# Side-chain replacements in a nanobody against a Sulfitobacter antitoxin-domain protein

The target was the antitoxin Xre/MbcA/ParS-like toxin-binding domain-containing protein from Sulfitobacter.

Target sequence: MMTSDEKQAILCAIPKLFTRWELTEQQSFELLGVSREKWNRIQAGHCEEPLTEDQSMRAGTLIGIHVALGTIFTKPRCYNWLRLPNRAAFFAGQPAITVMIAGGLPTIIRVRQYLEAELAM

Starting nanobody, numbered sequentially rather than by an antibody scheme: EVQLVESGGGLVQPGGSLTLSCAASGSTFSDYRMAWYRQAPGKKRELVAGINIRDYTNYMDSVKGRFTISRDNAKNSVYLQMNSLRAEDTAVYYCAARDSEYLSSGPWYWGQGTLVTVSS

Structure prediction before any mutation:
Amino acid sequence: MMTSDEKQAILCAIPKLFTRWELTEQQSFELLGVSREKWNRIQAGHCEEPLTEDQSMRAGTLIGIHVALGTIFTKPRCYNWLRLPNRAAFFAGQPAITVMIAGGLPTIIRVRQYLEAELAM
Amino acid sequence: EVQLVESGGGLVQPGGSLTLSCAASGSTFSDYRMAWYRQAPGKKRELVAGINIRDYTNYMDSVKGRFTISRDNAKNSVYLQMNSLRAEDTAVYYCAARDSEYLSSGPWYWGQGTLVTVSS
Repeated sequence: MMTSDEKQAILCAIPKLFTRWELTEQQSFELLGVSREKWNRIQAGHCEEPLTEDQSMRAGTLIGIHVALGTIFTKPRCYNWLRLPNRAAFFAGQPAITVMIAGGLPTIIRVRQYLEAELAM
Repeated sequence: EVQLVESGGGLVQPGGSLTLSCAASGSTFSDYRMAWYRQAPGKKRELVAGINIRDYTNYMDSVKGRFTISRDNAKNSVYLQMNSLRAEDTAVYYCAARDSEYLSSGPWYWGQGTLVTVSS
């Protein structure tokens, strides 16, 4: 369970991350699991916005995905990987962003696990 | 496409050391994840150590603290320093490379292998 300070620090980082990932507005609020209106406030700098546990875990897991990608890939692949079609069976030819939006938190966690497996044996 | 040639295998006593080398040619070496695998007689091939393009390393549990993988992009080479060798380390050791762009979806390229025998 994350502390209140950890949740806020993570949420403050999310807009910059999503900009680096070149996500659309729609992809952004759908991936985080918030309304468009709440996303607009977060993007405007209101990183004290209350989140559900699901939303907080999504944010934290997405930061973890970013760290894993930076450990695996050089630029620009570390930033564009999730938008590229992926032929691995788990993704079935779709981009990871599409699969994560459709599957929500459990799928976001599985994508993190997939990337961390590349770093492990 | 990349071609890999291993060297440095041989006979060594338990507790001894060896350094394996793998020279790569062909595609841009710096874009490849490199690994050492080994295969003992009657056993399946297993990952020993890996090093990615960002120099992040990983090891199988039984070799941690004893083996060190490293790479030298200027020489297009990857190395495996093996210390405190044990009889169970006896195997053919293979250098392997995979283009990092495709992760698990990309093909592995393999060397011919070099035999390491740890015996009194």

All structures and changes in binding described here were computed, and none was measured at the bench.

## Tyrosine in place of Arg33

With tyrosine in place of Arg33 in CDR1, the nanobody was predicted to bind far more weakly than the starting design. The arginine had held target Glu118 through both a salt bridge and a hydrogen bond to its backbone. The tyrosine design could not be placed reliably on the target, plausibly because a rigid, neutral ring was a poor substitute for a flexible cation.

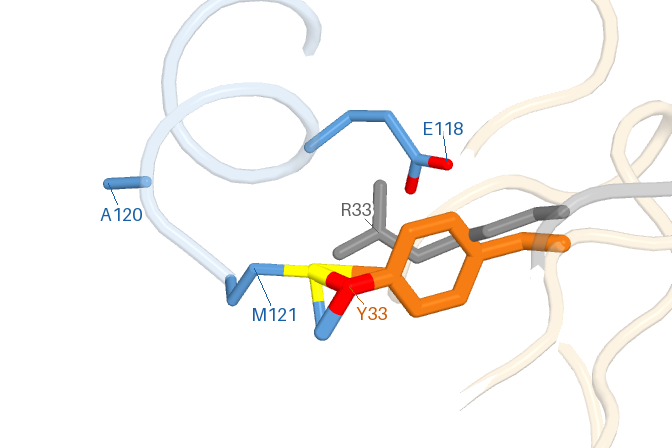
Tyrosine (orange) in place of Arg33 (gray), with target Glu118, Ala120 and Met121 in blue. In every panel, a dashed line is a polar contact in that particular model; only those that persist from model to model count as bonds in the text.

## Glutamine in place of Ser104

Carrying glutamine in place of Ser104 in CDR3, the nanobody was expected to be a much stronger binder than the starting design. Serine had only grazed target Tyr114 and Glu118. Glutamine hydrogen-bonded to both the backbone and side chain of Tyr114 and lay against that residue, Glu118 and Met121, so its longer reach probably explained the gain. Binder Arg33 lost its salt bridge and Asn58 its contact with target Met121, yet this became the best design so far.

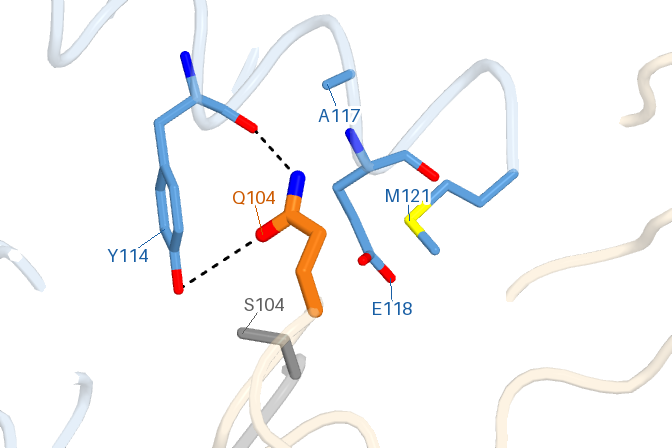
Glutamine in place of Ser104, with target Tyr114, Ala117, Glu118 and Met121.

## Arginine in place of Tyr56

With arginine in place of Tyr56 in CDR2, predicted affinity fell far below that of the best design so far. Both side chains rested on target Thr71 and Leu119, and binder Arg33 and Asn58 even recovered their lost contacts, so the contacts alone did not explain the drop. An aromatic ring may simply have covered this partly nonpolar patch better than a charged chain.

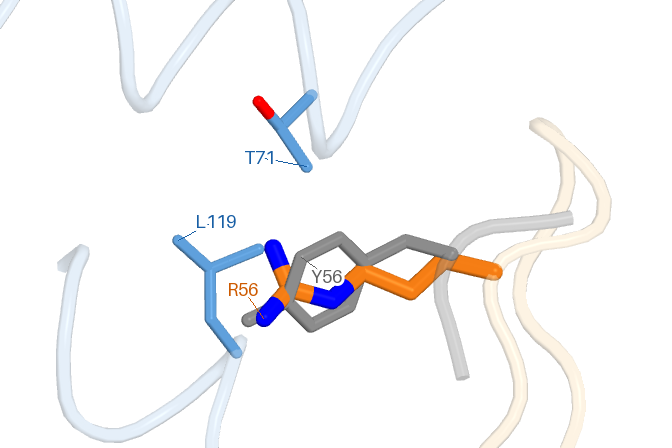
Arginine in place of Tyr56, with target Thr71 and Leu119.

## Aspartate in place of Asn52

With aspartate in place of Asn52 in CDR2, the modelled complex appeared much less stable than the best design so far. Asparagine had hydrogen-bonded to the backbone of target Thr71, whereas aspartate gave no dependable binding geometry. The two are nearly the same shape, which pointed to the missing amide donor or the added negative charge as the cause.

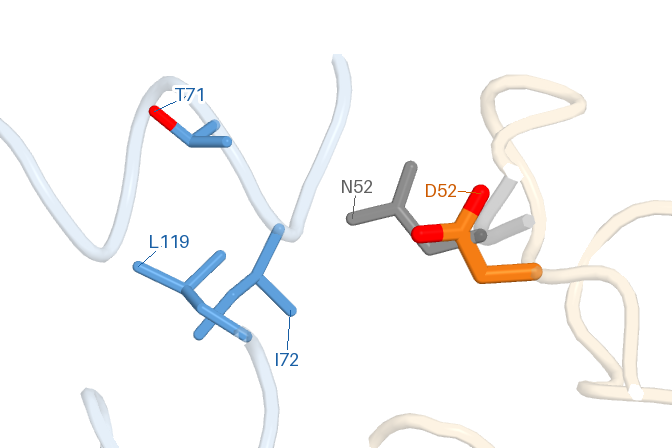
Aspartate in place of Asn52, with target Thr71, Ile72 and Leu119.

## Tyrosine in place of Arg98

For tyrosine in place of Arg98 in CDR3, the prediction was greatly weakened binding relative to the best design so far. Arginine had formed a salt bridge with target Glu118, which a neutral phenol cannot do. That loss was a likely cause, although the new complex was too uncertain to interpret.

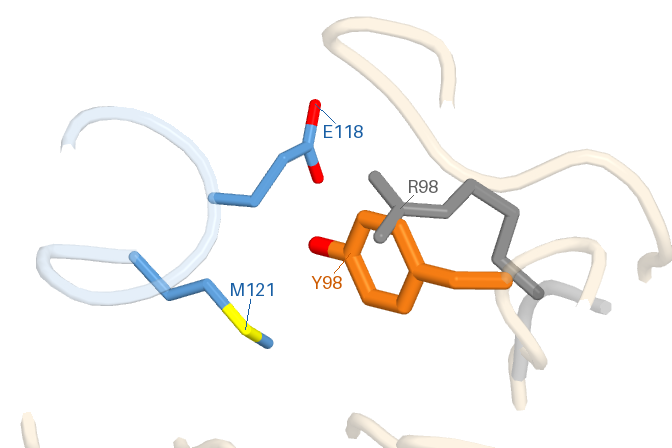
Tyrosine in place of Arg98, with target Glu118 and Met121.

## Glutamate in place of Arg54

Glutamate in place of Arg54 in CDR2 rendered the nanobody a far poorer predicted binder than the best design so far. Arginine had stretched along target Thr71 through Thr74, hydrogen-bonding to the backbone at Gly70 and Phe73. No convincing arrangement emerged with glutamate, which is shorter and would presumably have had no hydrogen to offer the backbone carbonyls.

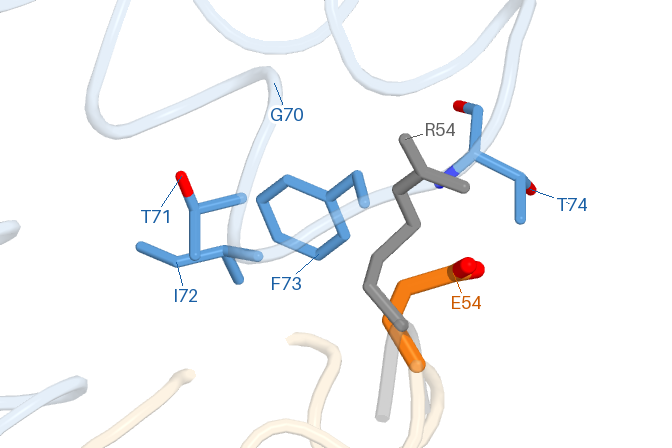
Glutamate in place of Arg54, with target Gly70 through Thr74.

## Alanine in place of Arg98

Following replacement of Arg98 by alanine, the nanobody was predicted to bind much more weakly than the best design so far. A methyl group could not maintain the salt bridge to target Glu118, and the binding mode became uncertain. Since small alanine and bulky tyrosine both fared badly, losing the arginine seemed a better explanation than crowding.

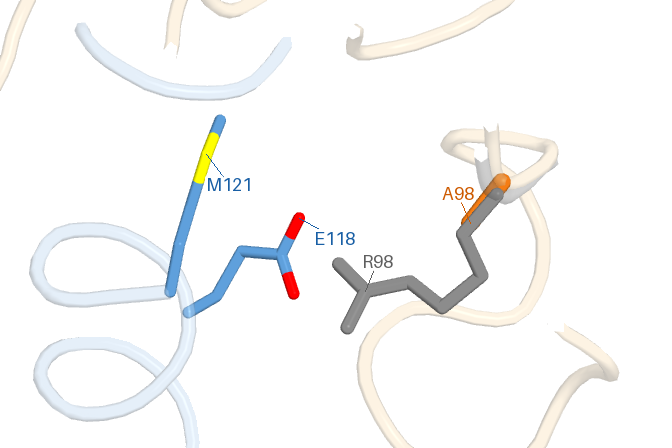
Alanine in place of Arg98, with target Glu118 and Met121.

## Isoleucine in place of Ser105

Carrying isoleucine in place of Ser105 in CDR3, the nanobody was expected to be a far weaker binder than the best design so far. Serine had sat against Ala88 in a target loop. The isoleucine design yielded no trustworthy contacts, but a bulkier, branched residue may have been hard for this part of CDR3 to accommodate.

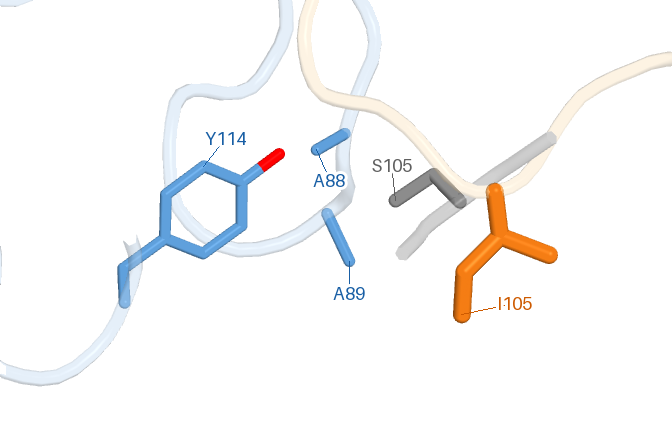
Isoleucine in place of Ser105, with target Ala88, Ala89 and Tyr114.

## Histidine in place of Arg98

With histidine in place of Arg98, computed affinity dropped sharply relative to the best design so far. The complex was again poorly defined. Histidine is shorter than arginine and mostly uncharged at neutral pH, so the result reinforced the inference that this position needed a long cation to reach target Glu118.

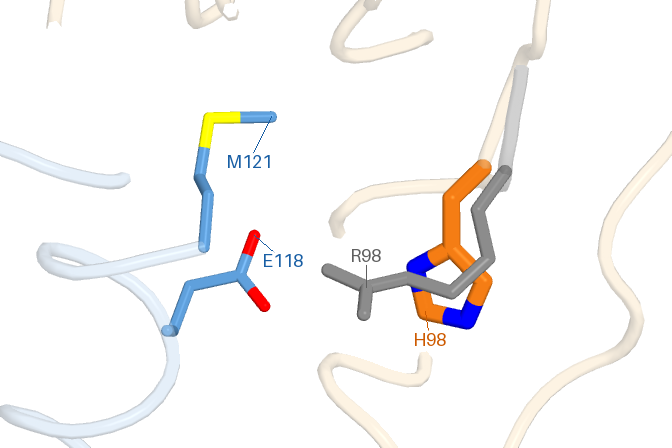
Histidine in place of Arg98, with target Glu118 and Met121.

## Lysine in place of Glu101

With lysine in place of Glu101 in CDR3, the modelled complex appeared more stable than the best design so far. Glutamate had made only glancing contact with target Arg77, while lysine lay against it, bringing like charges close together. The added packing may have helped, but local electrostatics argued the other way, and the contacts did not fully explain the gain. Lys101 was carried forward with Gln104.

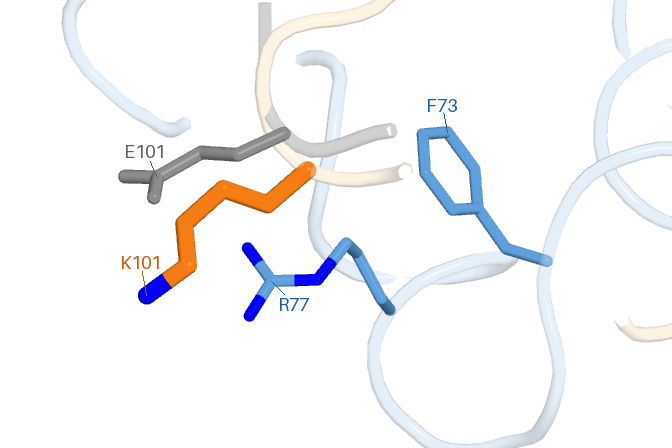
Lysine in place of Glu101, with target Phe73 and Arg77.

## Arginine in place of Ser105

For arginine in place of Ser105, the prediction was weaker binding than for the best design so far. Serine had only brushed target Ala88 and Tyr114. Arginine leaned on Tyr114, hydrogen-bonded to its backbone and formed a salt bridge with target Glu118. However, binder Gln104 lost its own packing and backbone hydrogen bond at Tyr114, and binder Arg98 lost contact with target Met121. The larger residue apparently cost its neighbours more than it contributed.

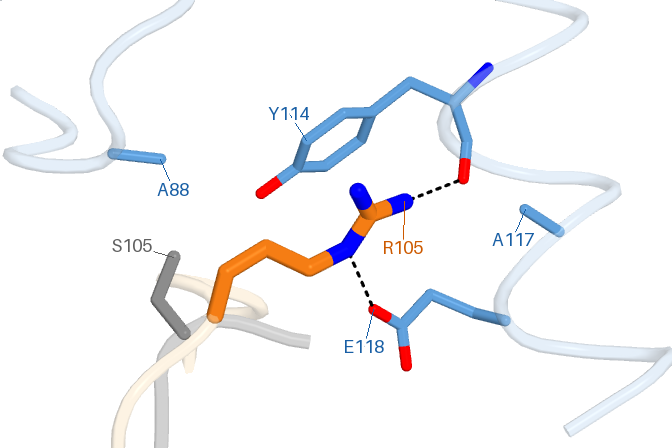
Arginine in place of Ser105, with target Ala88, Tyr114, Ala117 and Glu118.

## Tryptophan in place of Ile53

Tryptophan in place of Ile53 in CDR2 left the nanobody a much poorer predicted binder than the best design so far. Isoleucine had lain at the fringe of target Ile72, Phe73 and Thr74, and with tryptophan the nanobody found no well-defined seat. The large indole may have disturbed its neighbours Asn52 and Arg54, both of which bonded to the target backbone.

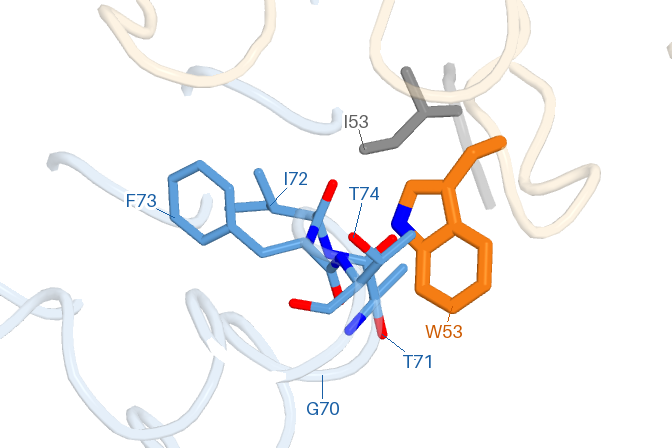
Tryptophan in place of Ile53, with target Gly70 through Thr74.

## Lysine in place of Arg33

Following replacement of Arg33 by lysine, the nanobody was predicted to bind more strongly than the best design so far. Lysine kept the hydrogen bond to the backbone of target Glu118 and restored the salt bridge. It also bonded to the backbone of target Met121, a residue the arginine had merely rested against, although binder Arg98 lost its contact there. The compact ammonium group seemed to fit this site better, and Lys33 joined Lys101 and Gln104.

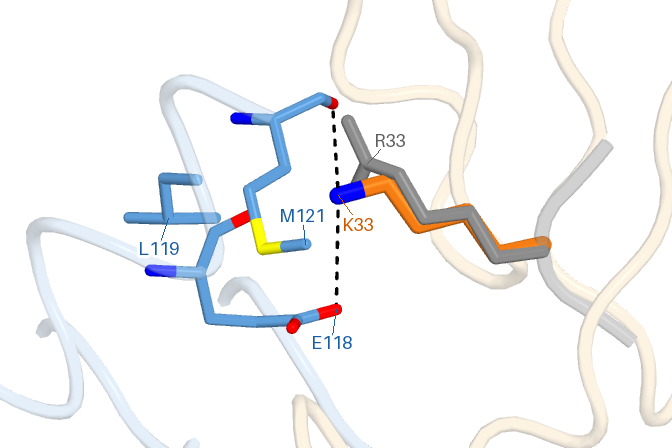
Lysine in place of Arg33, with target Glu118, Leu119 and Met121.

## Threonine in place of Asn58

Carrying threonine in place of Asn58 in CDR2, the nanobody was expected to bind about as well as the best design so far. Asparagine had hydrogen-bonded to the backbone of target Ala120 and Met121. Threonine bonded to the backbone at Leu119 and Met121 and packed against Ala120 and Met121. This looked like an even exchange, and Asn58 stayed.

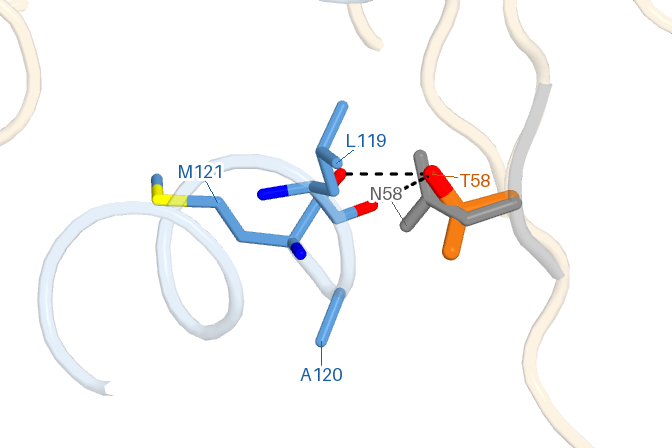
Threonine in place of Asn58, with target Leu119, Ala120 and Met121.

## Threonine in place of Gln104

With threonine in place of Gln104, predicted affinity decreased relative to the best design so far. Threonine nestled against target Ala117, Glu118 and Met121, and its backbone hydrogen-bonded to Glu118, but glutamine's bonds to target Tyr114 were gone. Binder Ser105 picked up a hydrogen bond to that tyrosine, apparently without making up the difference.

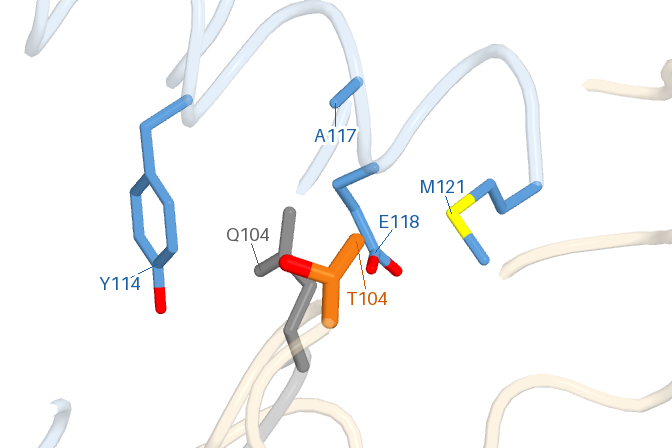
Threonine in place of Gln104, with target Tyr114, Ala117, Glu118 and Met121.

## Asparagine in place of Tyr56

With asparagine in place of Tyr56, the modelled complex appeared less stable than the best design so far. The smaller side chain still met target Thr71 but no longer reached Leu119. Together with the arginine result, this suggested that the position needed both reach and a broad, uncharged face.

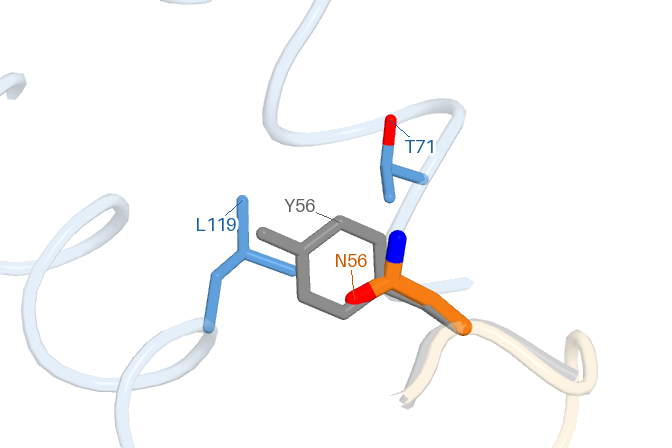
Asparagine in place of Tyr56, with target Thr71 and Leu119.

## The best design and what the predictions favored

The best design overall combined lysine in place of Arg33, lysine in place of Glu101 and glutamine in place of Ser104. It was predicted to bind far better than the starting nanobody, and its interface was modelled with confidence.

Its sequence: EVQLVESGGGLVQPGGSLTLSCAASGSTFSDYKMAWYRQAPGKKRELVAGINIRDYTNYMDSVKGRFTISRDNAKNSVYLQMNSLRAEDTAVYYCAARDSKYLQSGPWYWGQGTLVTVSS

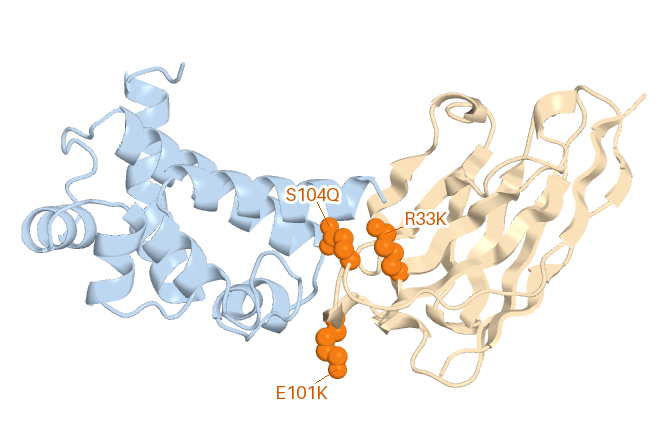
The whole complex, with the target in pale blue, the nanobody in pale orange, and its Lys33, Lys101 and Gln104 side chains as orange spheres.

The predictions favored long, positively charged side chains facing target Glu118, with lysine the best tried at binder position 33 and arginine at 98. Glutamine was preferred at 104, where it reached target Tyr114, and small serine beside it at 105. Lysine did better than glutamate at 101, for reasons that remained unclear.

Along target Gly70 through Thr74, they favored the hydrogen-bond donors of binder Asn52 and Arg54, with the ring of Tyr56 spanning target Thr71 and Leu119. Binder position 58 accepted either asparagine or threonine. Binder Leu47, Tyr102 and Leu103 also packed against the target but were never varied.

The replacements to avoid, on these predictions, were tyrosine at 33, neutral residues at 98, acids at 52 or 54, added bulk at 53 or 105, shorter side chains at 104 and loss of the ring at 56.